# Variants of a minibinder against a MobA-like NTP transferase domain-containing protein

The target was a MobA-like NTP transferase domain-containing protein from Eubacteriales.

Target sequence: MKKERTLAVILLAAGESRRYGGIKLLDNIQGKKMYQYAMEILKEAKAEEKVVVTGYQEVRETADKLGMQVVWNDQPAFGISLSLKLGLKKVLEHRPEIDGVLFLVCDQPYLSVDTVNGMLQCFRQGEMNILCSVPAGGTLEEAGNPCIISKHYFEELFLLEGDVGGKRVIRRHLEDAEPFFISRKRELLDIDTKIFIQPKKN

Starting binder sequence: MTRLEQAVADLIIGQRLIRAAEAAKLADARRRGAPEEEFEAIRRQKDLDLRILAPNQGFRIQHVLEEEAPQ

All structures and changes in binding described here were computed from predicted complexes, and none was measured.

## 1. Leu17Met

The starting binder was the first template, the running best against which each design was judged. Leu17Met altered a residue of its first helix that lay against Ala136 and Ser183, both in target loops. Predicted affinity was essentially unchanged. Methionine kept only the Ala136 contact, and binder Gln6 lost touch with target Arg184, so neither lost contact appeared critical. The swap was not retained.

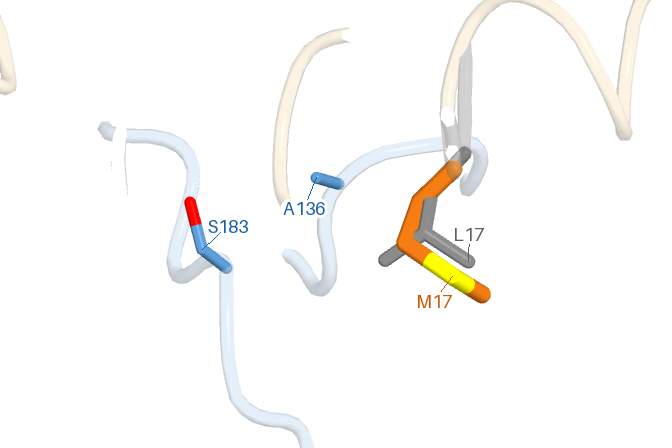
Leu17Met beside target Ala136 and Ser183, with the old side chain in gray, the new one in orange and target residues in blue. Throughout, dashed lines are the polar contacts of just the one model drawn; the text counts only contacts that most of the models share.

## 2. Asp10Glu+Ile13Gln

Both swaps lay in the binder's first helix. Asp10 formed a backbone hydrogen bond with target Ser183 and a salt bridge with target Arg184, while Ile13 rested against the same serine. The design ranked far worse and could not be placed reliably on the target. A longer acid may have misaligned the polar contacts, or glutamine may have weakened the packing, but the two effects could not be separated.

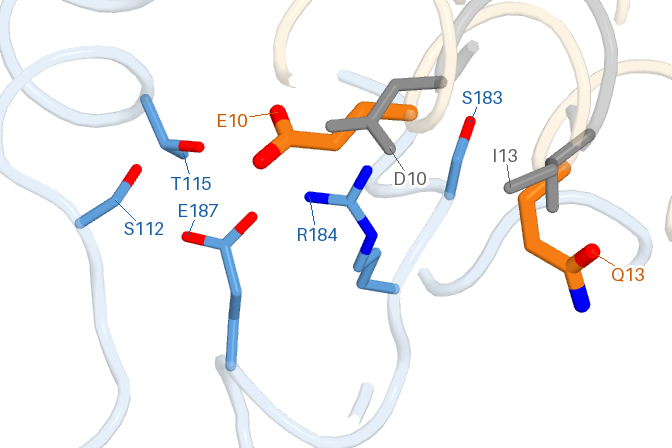
Asp10Glu+Ile13Gln laid onto the template's pose, with target Ser112, Thr115, Ser183, Arg184 and Glu187.

## 3. Ile13Leu+Pro70Lys

Binder Ile13, which touched target Ser183, became leucine, and Pro70, which had no stable partner at the end of the second helix, became lysine. Predicted affinity rose, and this design became the template. Leu13 reached both Ser183 and Arg184 of the target, and binder Val64 gained a contact with target Asp114. Lys70 sat near target Lys46, a pairing of like charges unlikely to help. Leucine may have fitted the loop better, or removing proline may have steadied the helix, but neither swap was tested alone.

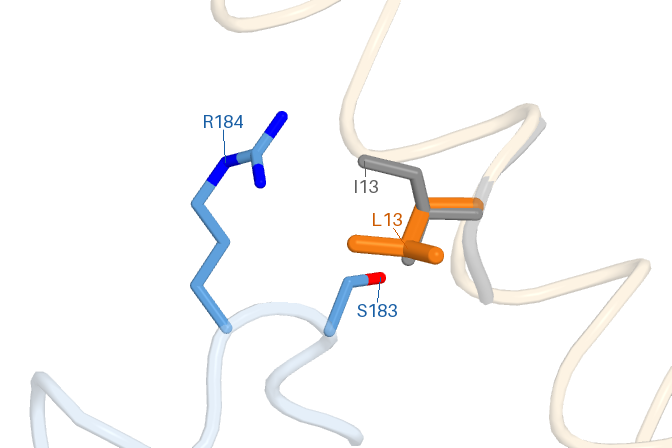
Ile13Leu with target Ser183 and Arg184.

## 4. Gly14Ala+Arg60Ile

Gly14, in the binder's first helix, shared a backbone hydrogen bond with target Ser183, and Arg60, in the second, leaned on target Asp114. With alanine and isoleucine in their places, predicted affinity fell steeply. The binder adopted a different pose, in which Ala14 had no lasting contact and Ile60 only grazed target Leu189. An added methyl group might have prevented the close approach that glycine allowed, although the isoleucine could also have contributed.

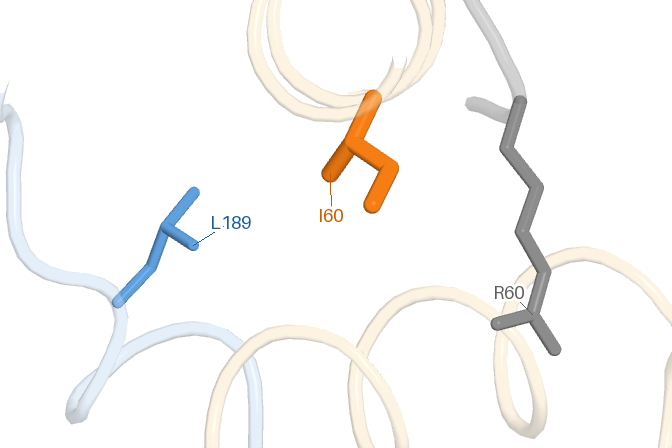
Arg60Ile near target Leu189, with the old binder laid onto the new pose.

## 5. Leu17Thr+Asn56Ile

This design put threonine in place of binder Leu17, a neighbor of target Ala136 and Ser183, and isoleucine in place of Asn56. From the second helix, that asparagine met a target strand, touching Phe180 and hydrogen bonding to the Phe181 backbone. The pair ranked far below the template, and no dependable binding mode emerged. Isoleucine cannot form a side-chain hydrogen bond, which was a plausible cause, though the smaller, more polar threonine may have added to the loss.

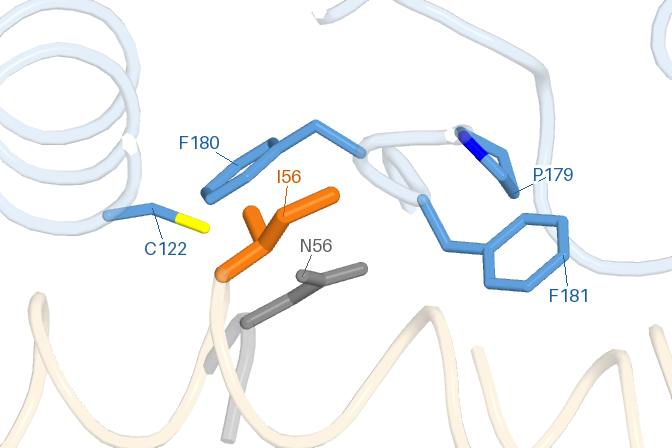
Asn56Ile superimposed on the template's pose, with target Cys122, Pro179, Phe180 and Phe181.

## 6. Leu13His+Arg60Lys

Histidine replaced binder Leu13, which contacted target Ser183 and Arg184, and lysine replaced binder Arg60 beside target Asp114. Predicted affinity decreased sharply, leaving the binder's position uncertain. Keeping a positive charge at position 60 was thus not enough to preserve the complex. A rigid, polar ring may have suited position 13 poorly, but its share of the effect was unresolved.

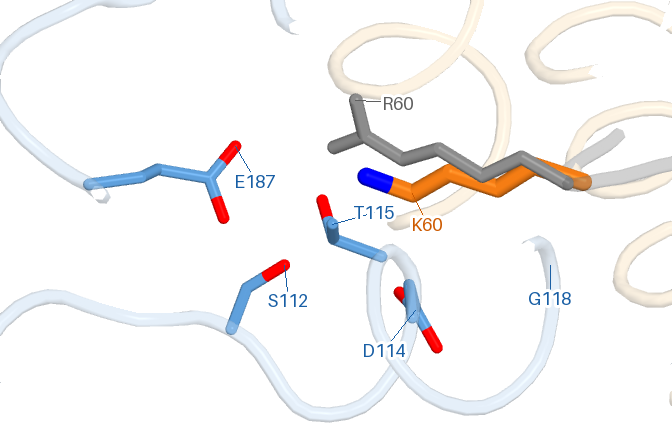
Arg60Lys laid onto the template's pose, among target Ser112, Asp114, Thr115, Gly118 and Glu187.

## 7. Ile18His

Ile18, in the binder's first helix, touched target Ala136 and was exchanged for histidine. This single swap ranked far worse and gave no trustworthy arrangement of the two chains. An alanine side chain offers only a methyl group, so an aliphatic partner probably suited it better than a polar ring. Ile18 may also have supported the binder's own fold.

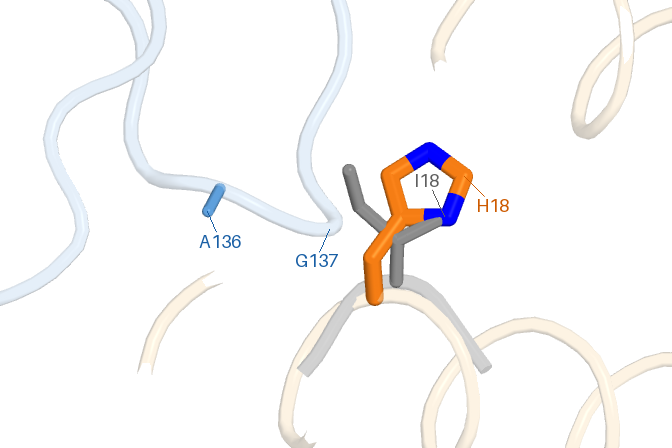
Ile18His overlaid on the template's pose, next to target Ala136 and Gly137.

## 8. Leu13Glu+Val64Arg

Charges were introduced at two aliphatic binder positions: Leu13, against target Ser183 and Arg184, and Val64, against target Asp114. A large fall in predicted affinity followed, and the complex could not be modelled with confidence. Each new residue was opposite in charge to a nearby target side chain, yet this evidently did not suffice. Nonpolar packing at one or both sites may have mattered more than a possible salt bridge.

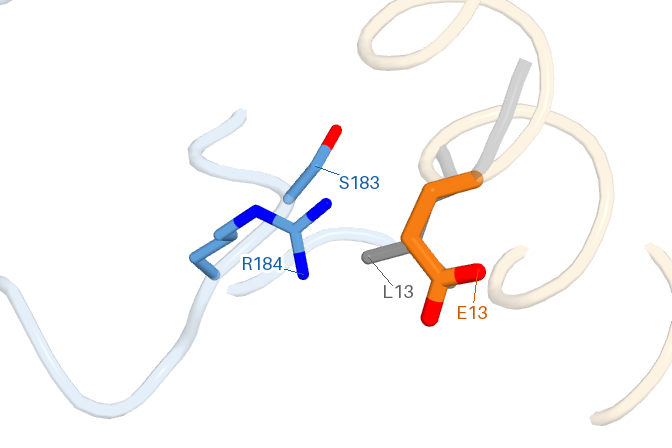
Leu13Glu placed on the template's pose, with target Ser183 and Arg184.

## 9. Ala21Leu

Binder Ala21, further along the first helix, sat against Gly137 in a target loop and was enlarged to leucine. The design ranked worse. Leu21 still met Gly137, and binder Arg60 gained a salt bridge with target Glu187, but binder Asp10 and Leu17 both lost their packing against target Ser183. The extra bulk probably nudged the helix away from that serine, at a cost the new ion pair did not repay.

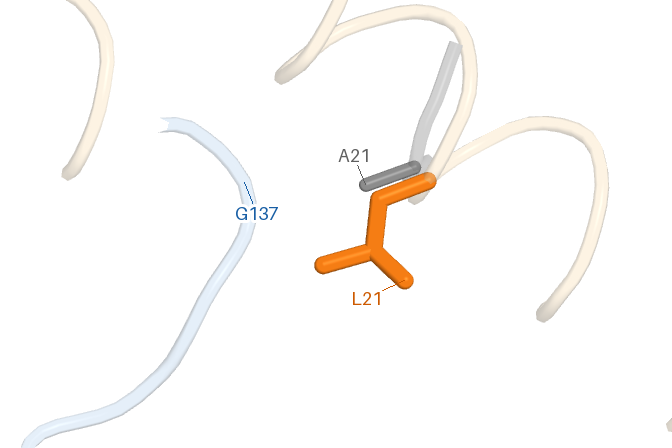
Ala21Leu beside target Gly137.

## 10. Asp10Gln

Asp10Gln lengthened and neutralized the binder residue that hydrogen bonded to target Ser183 and paired with Arg184, close to the target's similarly charged Glu187. Predicted affinity fell greatly, and no well-defined pose remained. Any relief of repulsion from Glu187 was apparently outweighed. Together with design 2, where glutamate kept the charge but came with a second swap, this suggested that aspartate's short reach might matter as well as its charge.

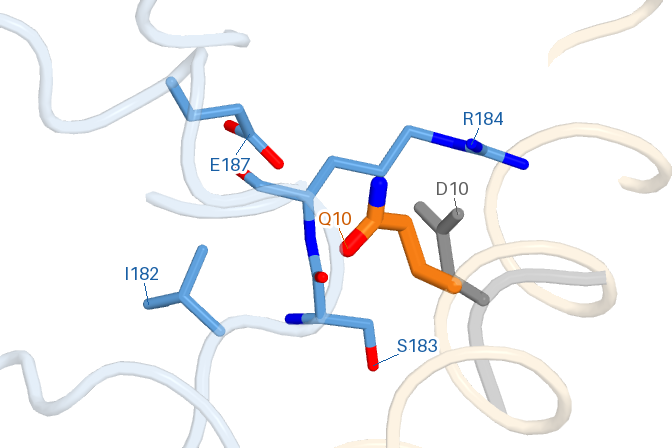
Asp10Gln laid onto the template's pose, with target Ile182, Ser183, Arg184 and Glu187.

## 11. Asp49Lys

Asp49, in the binder's second helix, lay against target Phe181, and lysine reversed its charge. The result ranked far worse than the template. Because the binder's placement was unreliable, there were no new contacts to explain the loss. A long, positive side chain may have been unsuitable here, either for the target surface or for the binder itself.

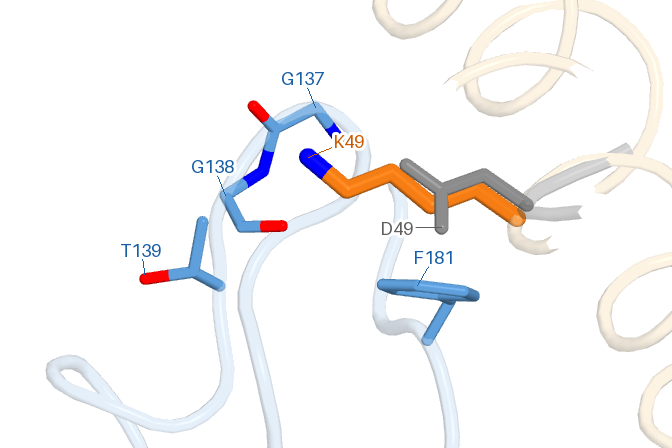
Asp49Lys superimposed on the template's pose, near target Gly137, Gly138, Thr139 and Phe181.

## 12. Pro55Arg

Arginine was substituted for Pro55, which sat within the binder's second helix and made no consistent contact with the target. Predicted affinity increased, and the swap was carried into the template. Arg55 formed a salt bridge with target Glu178, while binder Asp10 lost its packing against target Ser183. The gain may have come from the ion pair, from a more regular helix, or from both, since proline lacks the backbone amide hydrogen used in helical hydrogen bonding.

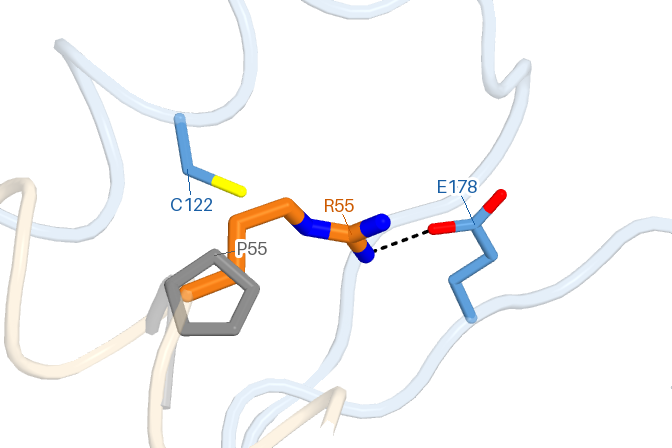
Pro55Arg with target Cys122 and Glu178.

## 13. Arg60Val

In the new template, binder Arg60 touched target Asp114 but also lay near the positive charge of target Arg184. With valine there, the design ranked better and took over as the template. Val60 kept the Asp114 contact and added one with target Phe180, probably trading charge repulsion for hydrophobic packing. Arginine was therefore dispensable in this background, which made the accompanying swaps more suspect in designs 4 and 6, without clearing isoleucine or lysine.

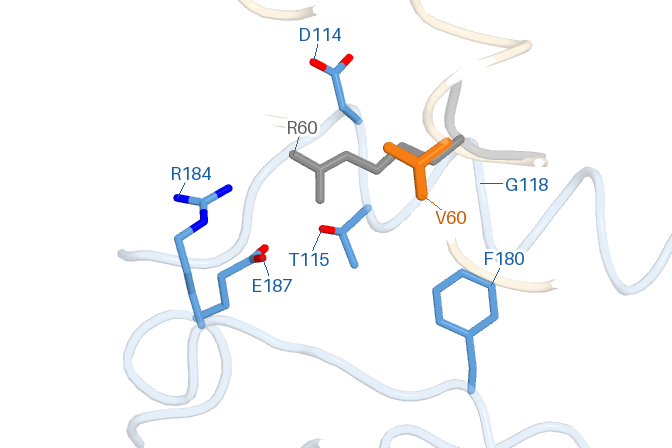
Arg60Val among target Asp114, Thr115, Gly118, Phe180, Arg184 and Glu187.

## 14. Leu17Val+His63Phe

Binder Leu17, against target Ala136 and Ser183, was shortened to valine. His63, which reached target Lys46, Asp114 and Asn117 from the second helix, became phenylalanine. The design ranked about level with the template and was not adopted. Val17 retained only Ala136, as methionine had, whereas Phe63 kept all of histidine's partners. Either ring seemed adequate at position 63, though opposing effects of the two swaps could not be excluded.

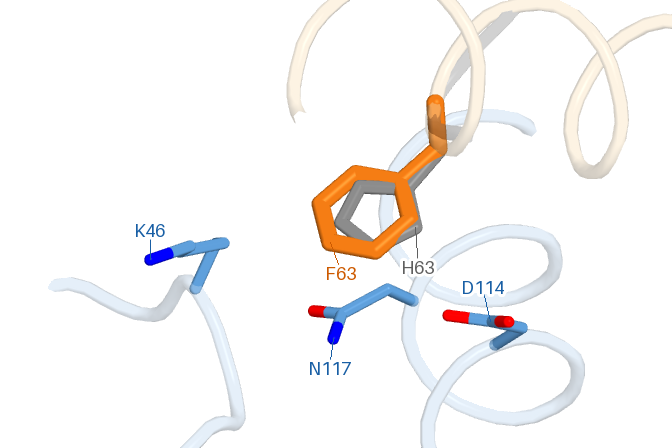
His63Phe with target Lys46, Asp114 and Asn117.

## 15. Arg3Ser

Near the start of the first helix, binder Arg3 formed a salt bridge with target Asp114. Its replacement by serine left predicted affinity much the same, and the template was kept. Ser3 made only a glancing contact with the aspartate. The salt bridge apparently contributed little, as is common for ion pairs that compete with surrounding water.

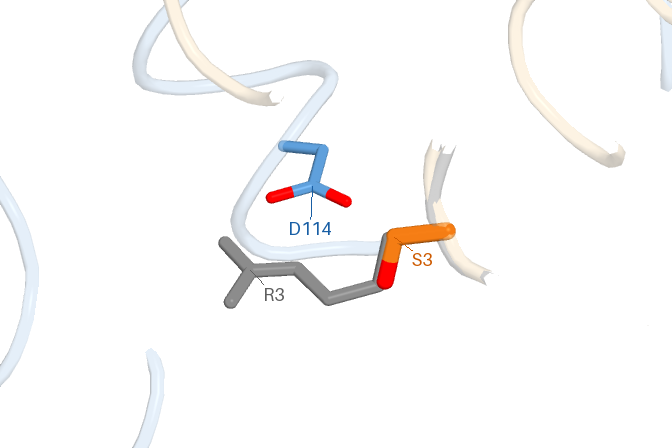
Arg3Ser beside target Asp114.

## 16. Asn56Trp

Tryptophan took the place of binder Asn56, which adjoined target Phe180 and hydrogen bonded to the Phe181 backbone. Predicted affinity decreased markedly, and the binder found no reliable position. The large indole probably could neither fit against the strand nor reproduce the amide's bonding geometry. This agreed with design 5, which had also removed the asparagine.

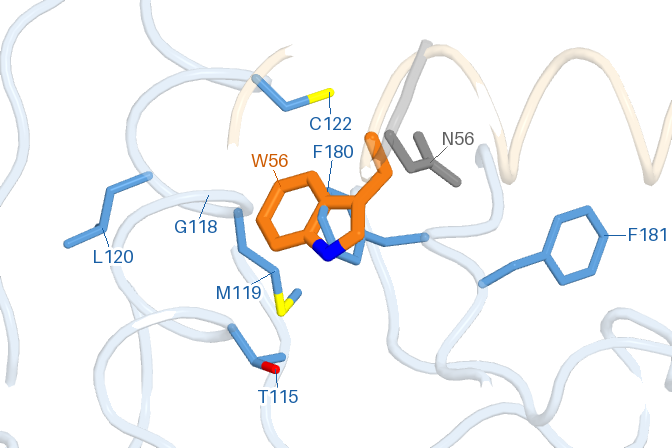
Asn56Trp overlaid on the template's pose, with target Thr115, Gly118, Met119, Leu120, Cys122, Phe180 and Phe181.

## 17. Asp49Tyr

Binder Asp49, in contact with target Phe181, was changed to tyrosine. The design ranked about the same, so the template stood. Tyr49 maintained the Phe181 contact, while binder Ile18 parted from target Ala136. A negative charge was evidently not required at position 49, implying that the loss with lysine reflected what was introduced more than what was removed.

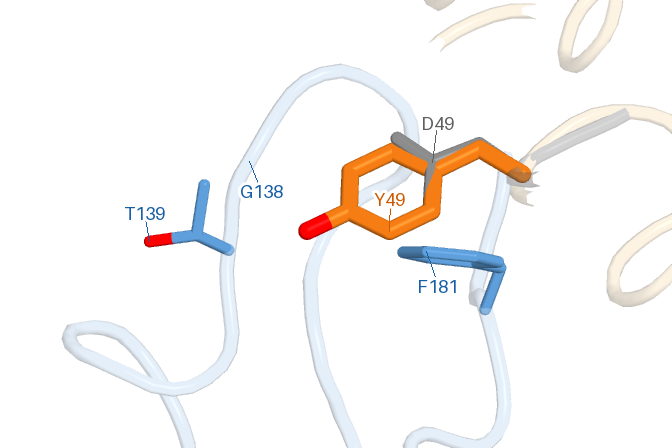
Asp49Tyr with target Gly138, Thr139 and Phe181.

## The resulting binder and the target's preferences

The best binder overall was design 13, which carried Ile13Leu+Pro55Arg+Arg60Val+Pro70Lys. It ranked far better than the start, and its interface was predicted with confidence.

Final binder sequence: MTRLEQAVADLILGQRLIRAAEAAKLADARRRGAPEEEFEAIRRQKDLDLRILARNQGFVIQHVLEEEAKQ

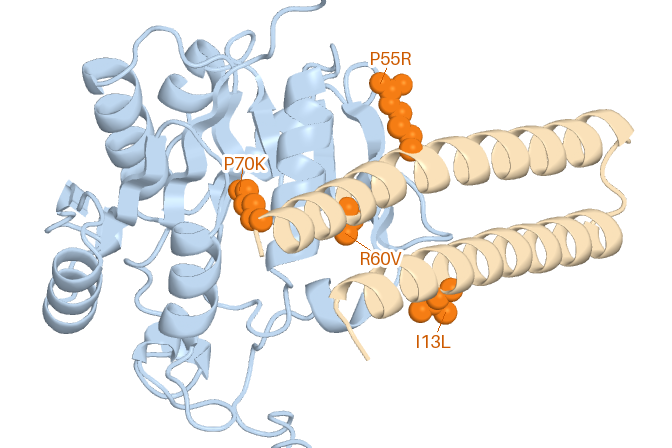
The whole final complex, with the target in pale blue, the binder in pale orange and side chains that differ from the start as orange spheres.

On the binder's first helix, the predictions favored a close fit to the target's loops. This meant aspartate at position 10 for Ser183 and Arg184, an aliphatic residue at 18 for Ala136, and a small one at 21 for Gly137. Leucine at 13 and glycine at 14 also appeared favorable, although that evidence came from paired swaps. Position 17 seemed to accept several hydrophobic side chains.

On the second helix, they favored asparagine at 56, bonded to the target's Phe181 backbone, and a compact nonpolar valine at 60, against target Asp114 and Phe180. Arginine was preferred to proline at 55, but its salt bridge was not among the final contacts, leaving helix stability as a plausible explanation. Binder Ile52 and Leu53 covered target Phe181, Phe59 lay along the target helix bearing Gly118 and Cys122, and Glu67 paired with target Lys46, though none of these binder positions was varied.

Serine at 3, tyrosine at 49 and, in a paired swap, phenylalanine at 63 were tolerated. The predictions argued against glutamine at 10, histidine at 18, added bulk at 21 or 56, lysine at 49 and, less certainly, polar side chains at 13.